# Substitutions in a minibinder against an Apea-like HEPN domain

The surface covered by the binder was a largely helical face of the Apea-like HEPN domain-containing protein from Henriciella mobilis, with aliphatic, aromatic and polar side chains and an adjoining loop. The sequence used may represent a single domain of that protein.

Target sequence: MLVKYVRATDTPNWLYSFTELWSVLEQICCIQSGQDHKKIVERVSTLYEDKAHTKLMLDHLRVRRNNIIHKGYEEKSDTSERILFQLNRYVTQALWLIVSNGLEFSSKDEWVEFLDTTGSVEALRAKKIMLDKAIKFRRQDP

The binder was a 72-residue minibinder that met this surface with its first two helices.

Starting sequence: MAREAEEDARLLREFAEDALDLFDLNDPEIRRELIELFREFERAFYDDSDDGGPRRRAIAERLLRLLRRVRR

This is the structural model for those sequences.
């Protein structure tokens, strides 16, 4: 009985930790707290090759948080720990890119522009070709 | 423990508040030190030993101190 009660009360700490880690993603994405959760998912997913998988995982985490807050907790505590571990990985991986700065960003604005540069390698390559054509046209001033 | 997860999340949030200022960092020695510390911090997430939590927190505090030196 007491052990069950203690496990039931651990949910507030899980939610607090989730909220703090989610706020880190908001800061990394330069999005105001509590705003535009879909844009957070979009920007974070840009950091991964399998964007579709990453979006599904992040959307799942977001929906689970919302369900716990508004509808009560329906899942076992070990599921909550797995969710926190997964969110920690997204947070630390994004922070690693900022700390290492292997792409040599020079400002927050450039970082955010990169996060919004979405699409597959093929789509980005096609956009680059079109941009090159536009530049060539505008430089050609007979 | 749940309390350790709360402390870890708080430290990560504190680090993240200042991390975006690292894009202005021009000192390669300091950047190298930050990179090495953050690699140690990340590895500590996979440390299942009893020392894993305290180790993560100690590394995070070193990261915060170094980051604050950079912001001067």
């Amino acid at each position: 009985m007491l052990v069950k009660y203690v496990r039931a009360t651990d949910t507030p700490n899980w939610l607090y930790s989730f909220t703090e880690l989610w706020s880190v993603l908001e800061q990394i994405c330069c999005i105001q707290s509590g705003q535009d959760h879909k844009k957070i998912v979009e920007r974070v997913s840009t950091l991964y090759e399998d964007k579709a998988h990453t979006k599904l995982m992040l959307d799942h985490l977001r929906v689970r948080r919302n369900n716990i807050i508004h509808k009560g907790y329906e899942e076992k505590s070990d599921t909550s720990e797995r969710i926190l571990f997964q969110l920690n990985r997204y947070v630390t991986q994004a922070l690693w890119l900022i700390v290492s700065n292997g792409l040599e960003f020079s400002s927050k604005d450039e970082w955010v522009e990169f996060l919004d540069t979405t699409g597959s390698v093929e789509a980005l390559r096609a956009k680059k070709i079109m941009l090159d054509k536009a530049i060539k046209f505008r430089r050609q001033d007979p | 423990m749940a309390r350790e997860a709360e402390e870890d999340a708080r430290l990560l949030r504190e680090f993240a508040e200042d991390a975006l200022d690292l894009f202005d960092l021009n000192d390669p020695e300091i950047r190298r030190e930050l990179i090495e510390l953050f690699r140690e911090f990340e590895r500590a997430f996979y440390d299942d030993s009893d020392d894993g939590g305290p180790r993560r927190r100690a590394i995070a505090e070193r990261l915060l101190r170094l980051l604050r030196r950079v912001r001067r």

All structures and binding outcomes were computed, and none was tested experimentally. Each design was made from the best design so far and compared with it. Substitutions always refer to the binder.

## Helix 1 and the flanking contacts of helix 2

The first design was L12->R + A16->G. Binder L12 had grazed a mostly nonpolar patch formed by target L21, V24, N88, V91 and L95, while A16 rested on target V24. The predicted interaction suffered greatly, and no reliable bound arrangement emerged. A charge facing that patch may have been costly, as may the tendency of glycine to loosen a helix.

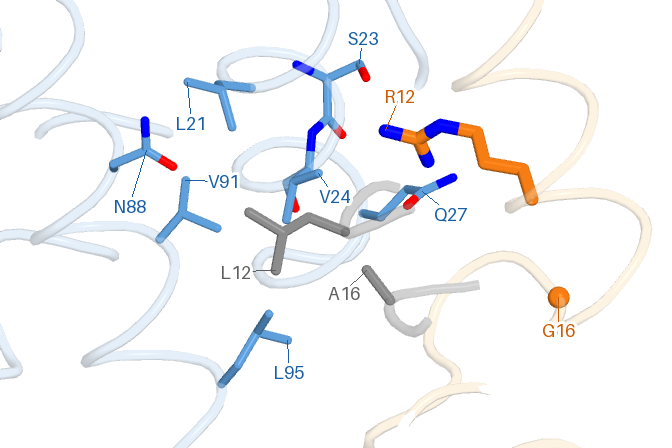
L12->R + A16->G laid onto the earlier pose near target L21, V24 and L95, with old side chains gray, new ones orange and target residues blue. Here and below, any dashes link polar atoms that lie close in one sampled model; some don't hold up in repeat predictions, and the text doesn't count them.

In A9->H + E17->H + F23->Q, binder A9 had contacted target L21, E17 had brushed target Q27, and F23 had lain among target I98, N101, F105, S107, K108 and W111. The prediction flagged a possible large loss of affinity. The binder could not be placed with confidence. Removing the well-surrounded aromatic ring was a plausible cause, although either histidine could have contributed.

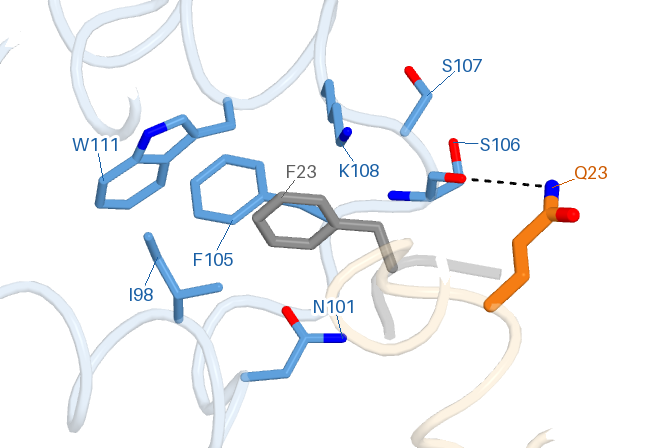
F23->Q beside target I98, F105, K108 and W111.

The design A16->Q + Y46->L replaced the alanine on target V24 and a helix 2 tyrosine that lay against target F85 and R89, hydrogen bonding to the latter. Introducing the pair sharply decreased predicted affinity. With no dependable complex to inspect, the cause remained open, though leucine could not have supplied the tyrosine's hydrogen bond.

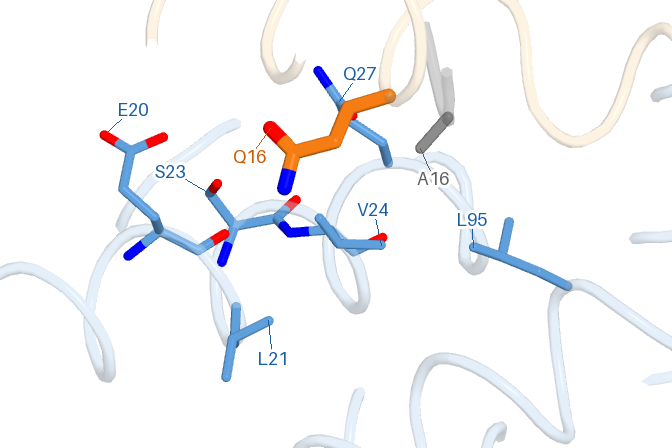
A16->Q laid onto the earlier pose near target V24, Q27 and L95.

The single substitution A2->R changed an alanine at the start of helix 1 that sat against target N13. The modelled interaction gained strength over the best design so far, and R2 was carried forward. The arginine only skimmed target N13, so the contacts did not explain the gain.

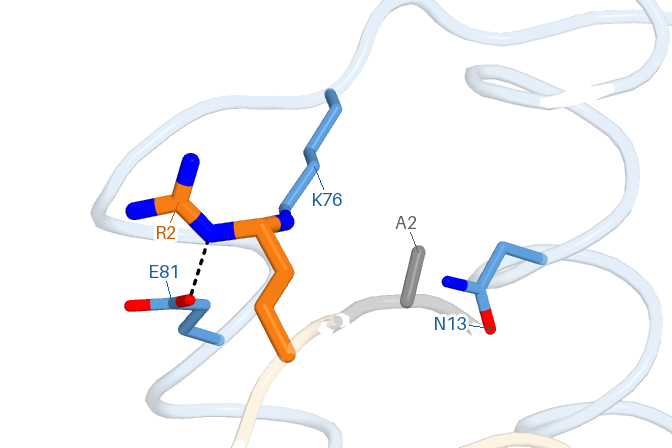
A2->R with target N13, K76 and E81.

In E17->G + I35->V, binder E17 had lightly touched target Q27, and I35 on helix 2 had met target W96, V99 and S100. According to the model, the pair probably lowered affinity, and it was discarded. V35 kept the same partners and binder F23 gained a backbone hydrogen bond to target N101. However, binder A16 lost its packing against target V24, as did L22 and F38 against target V99. A more flexible helix or a shorter side chain may have loosened the fit.

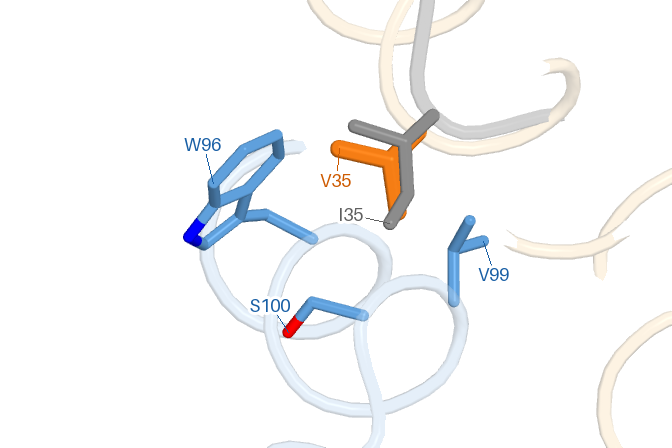
I35->V against target W96, V99 and S100.

## The inner face of helix 1 and the loop-side rim

Next came A5->M + L12->I. Binder A5 had made a backbone hydrogen bond to target S17, and L12 at this stage contacted target T92. The predicted interaction benefited, and both substitutions were kept. M5 reached target L84, while I12 settled against target L21. Each paired a nonpolar side chain with a leucine, which plausibly improved hydrophobic burial, but neither could be credited alone.

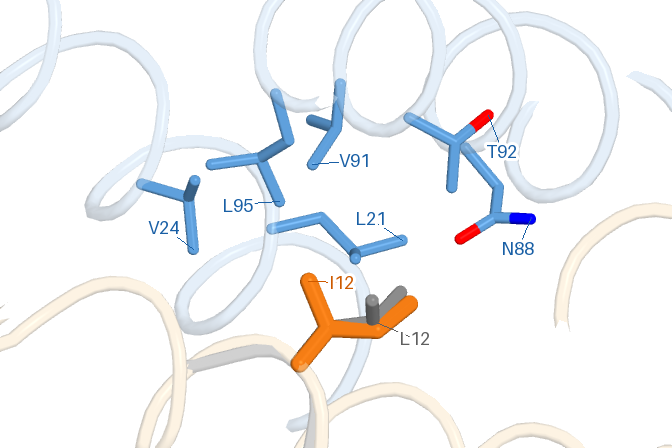
L12->I among target L21, V24, T92 and L95.

The design E7->D + D24->E exchanged two acidic residues. Binder E7 had no persistent partner, and D24 had only grazed target S106. The pair was flagged as possibly neutral for predicted affinity and was not retained. Both positions stayed peripheral, while target F85 traded a contact with binder Y46 for one with M5. Preserving charge at the margins probably disturbed little.

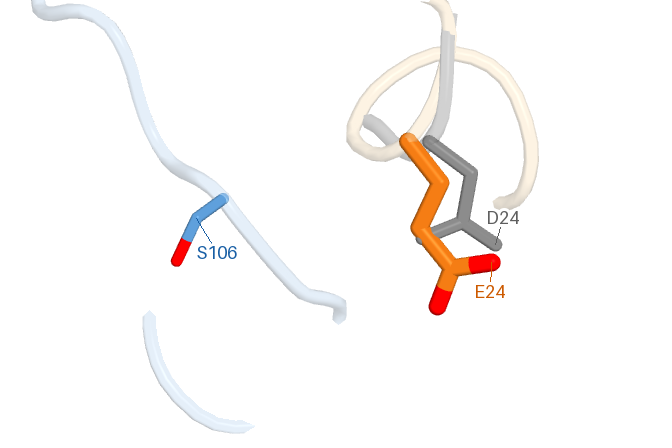
D24->E near target S106.

In R2->P + A16->L, the outgoing arginine had by then rested on target N13, and the alanine on target V24. Introducing these substitutions greatly decreased predicted affinity, and the binder's placement became uncertain. Proline, which lacks a backbone amide hydrogen, may have disturbed the start of helix 1, and it removed a previously favorable arginine. The effect of the leucine was not isolated.

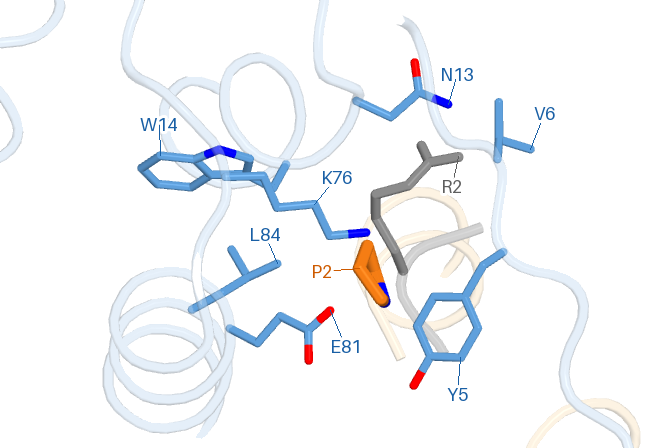
R2->P near target N13, W14 and E81.

## The patches around target L21, W96 and V99

The design I12->T + R39->A altered the binder residues lying against target L21 and W96, respectively. The modelled interaction lost much of its strength against the best design so far. Both smaller residues kept those partners, but binder F38 no longer packed against target V99. A hydroxyl in a nonpolar patch, or thinner coverage of the tryptophan, may have mattered, although the contacts changed little for so large a loss.

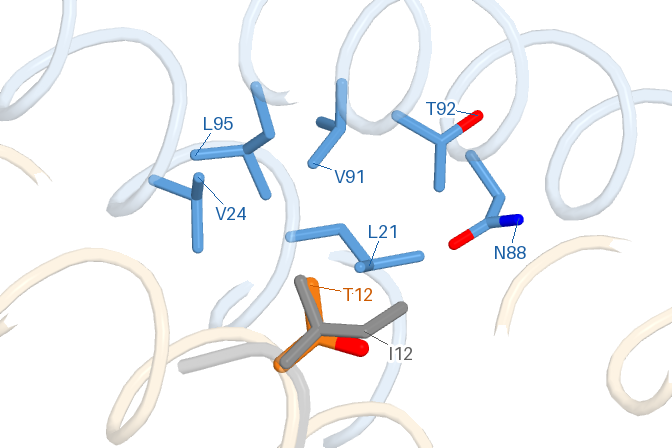
I12->T among target L21, V24, V91 and L95.

In L34->A + I35->S, binder L34 had skimmed target V99, and I35 had covered target W96, V99 and S100. By the model's estimate, the pair probably lowered affinity. A34 still skimmed target V99, but S35 held only target W96, and binder F38 lost target V99. New contacts from binder A16 and R31 apparently did not compensate, suggesting that this patch favored nonpolar bulk on helix 2.

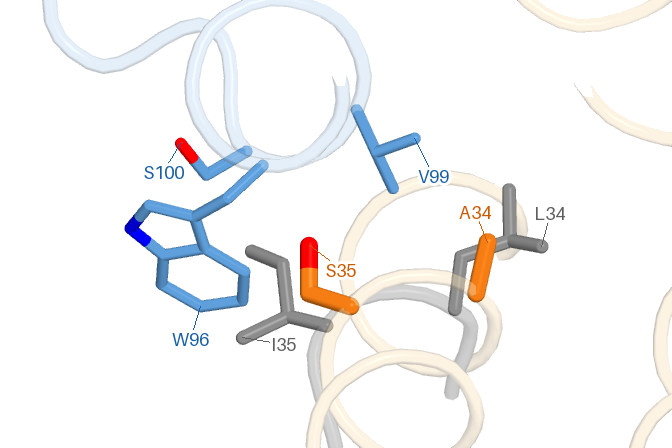
L34->A + I35->S facing target W96, V99 and S100.

The design A9->V + D18->V replaced an alanine touching target S17 and L21 and an aspartate with no lasting target contact. The computed interaction benefited, and both valines were carried forward. V9 added target E20 to its partners, while V18 stayed off the interface. Binder A19 gained target I98 and V99, and L20 gained target Q27, although binder F15, A16 and L22 each gave up a contact. Fuller packing at position 9 or a small resettling of helix 1 could have accounted for the gain.

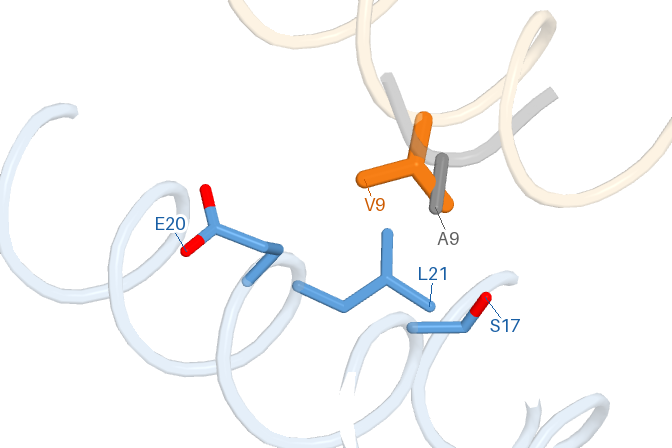
A9->V against target S17, E20 and L21.

## Helix 1 from target N13 to W111, and the adjoining helix 2

In R2->P + I12->Q + L20->F, binder R2 had brushed target N13, I12 had contacted target L21, and L20 had met target Q27 and I98. The prediction flagged a possible large affinity loss. P2 made no stable contact. Q12 lay against target L21, V91 and L95 and hydrogen bonded to target N88 and T92, while F20 reached target I28, C30, I98, K108 and W111. The proline, or the cost of burying a polar amide, may have outweighed these added contacts.

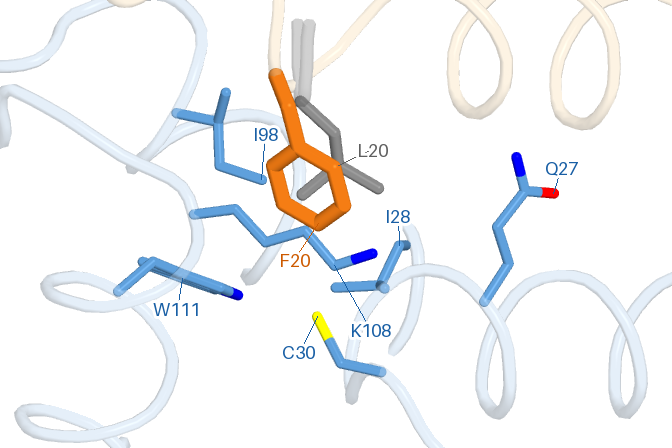
L20->F among target I28, C30, I98, K108 and W111.

The design E6->R + V9->T + L34->A changed the glutamate on target N13 and Y16, the valine on target S17, E20 and L21, and the leucine on target V99. Introducing all three decreased predicted affinity. R6 kept target Y16 and hydrogen bonded to target N13, and binder D21 gained a salt bridge with target K108. However, T9 lost target S17, and A34 scarcely reached target V99. The new polar links may not have repaid the reduced nonpolar packing.

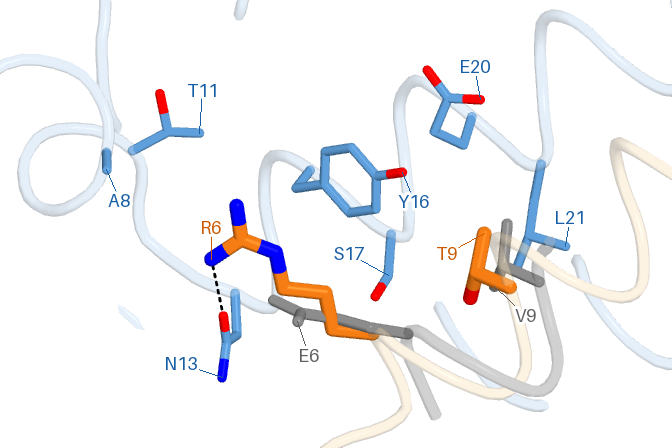
E6->R + V9->T near target N13, Y16, S17, E20 and L21.

In F15->Y + A16->K + F45->L, binder F15 had rested on target L95 and F45 on target F85 and N88, while A16 only grazed target V24, Q27, I28, L95 and I98. The modelled interaction lost strength against the best design so far. Y15 added target V99, and K16 met target V24, Q27 and L95, but L45 made only glancing contacts. K16 also hydrogen bonded to target Q27, while binder R13 lost its links to target S23, V24 and Q27. The lysine may therefore have displaced its like-charged neighbor.

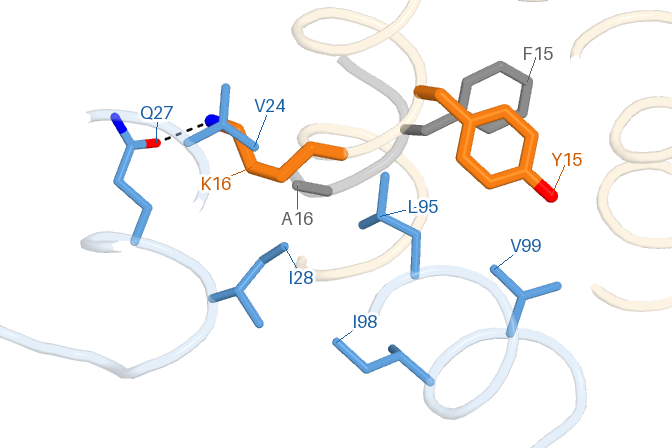
F15->Y + A16->K beside target V24, Q27, L95 and V99.

The design A16->L + L20->F + F45->Q replaced the same loosely engaged alanine, the leucine on target Q27 and I98, and the phenylalanine on target F85 and N88. According to the model, the combination probably boosted affinity, and all three were kept. L16 contacted target Q27, I28, L95 and I98, F20 lay against target I28, I98, K108 and W111, and Q45 hydrogen bonded to target N88. The larger residues plausibly filled a continuous nonpolar surface, although none of the three was tested alone. L16 and F20 had each appeared in a much poorer design containing P2, which suggested that their companions had contributed to those losses.

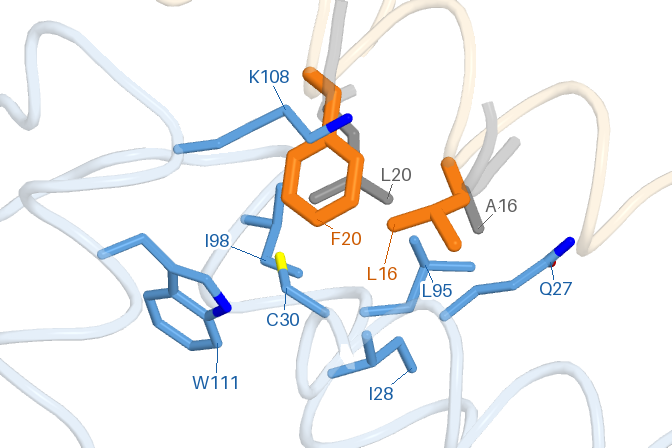
A16->L + L20->F against target I28, L95, I98, K108 and W111.

In F20->W + R39->Y, the outgoing phenylalanine had touched target I28, I98, K108 and W111, and the arginine target W96. The predicted interaction was essentially unaffected, and the pair was not adopted. W20 exchanged target I28 for C30, and Y39 stayed on target W96, while binder L16, F23 and I35 each lost a contact. The new rings seemed to redistribute packing without improving it.

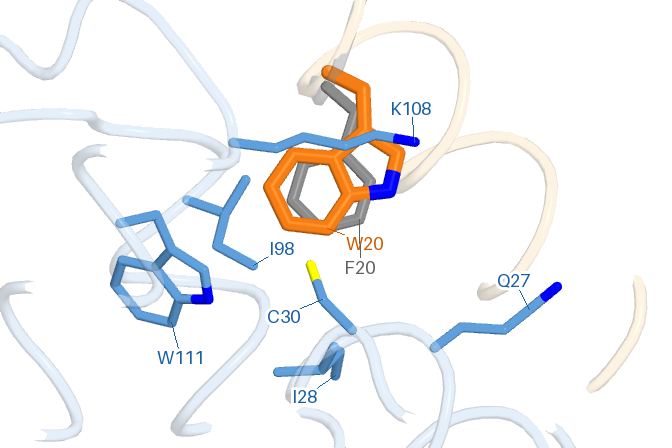
F20->W among target I28, C30, I98, K108 and W111.

In R13->H + F23->L + R31->T, binder R13 had formed a salt bridge with target E20, touched target V24 and hydrogen bonded to target Q27. F23 had lain between target I98, W111 and the intervening loop, and R31 had hydrogen bonded to the backbone of target V99. The prediction flagged possibly unchanged affinity, and the set was not retained. H13 hydrogen bonded to target E20 and kept V24, L23 held target N101, F105 and S107, and T31 only brushed target V99 and S100. The contacts did not explain why this sparser interface fared about as well.

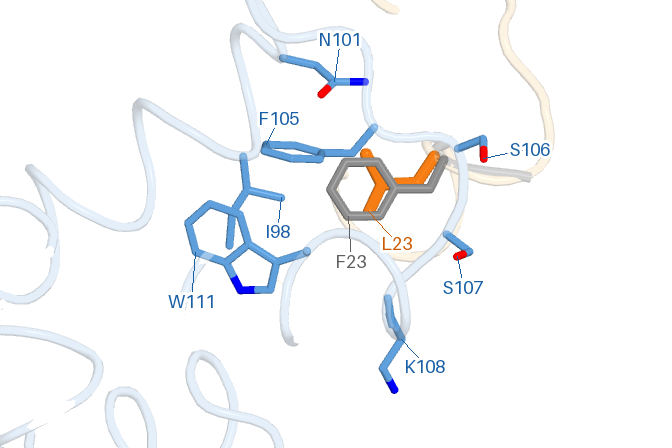
F23->L near target I98, N101, F105, S107 and W111.

## The interface as a whole

The best design overall carried A2->R + A5->M + A9->V + L12->I + A16->L + D18->V + L20->F + F45->Q. Its interface was confidently modelled and was predicted to be far better than the starting one.

Final sequence: MRREMEEDVRLIREFLEVAFDLFDLNDPEIRRELIELFREFERAQYDDSDDGGPRRRAIAERLLRLLRRVRR

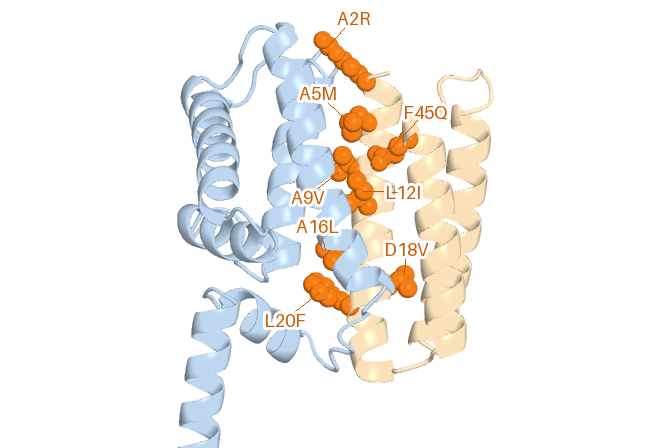
The final complex, with the target pale blue, the binder pale orange and side chains that differ from the start as orange spheres.

The predictions favored a continuous nonpolar face on binder helix 1: M5 on target L84, V9 on target L21, I12 and F15 on target L95, L16 and F20 over target I28 and I98, and F23 beside target F105 and W111. On helix 2, they favored bulky nonpolar residues at positions 34, 35 and 38, over target W96 and V99. Polar contacts bordered this core, from binder R13 to target E20 and Q27, R31 to the backbone of target V99, and Q45 to target N88. Tryptophan at binder position 20 was tolerated together with tyrosine at 39, as was leucine at 23 with replacements at 13 and 31.

The predictions disfavored designs with proline at binder position 2, polar or charged residues at 9, 12 or 16, glycine within helix 1, or smaller side chains at 34 and 35. Only the benefit of arginine at position 2 was isolated, so the other preferences remained inferences from combined substitutions.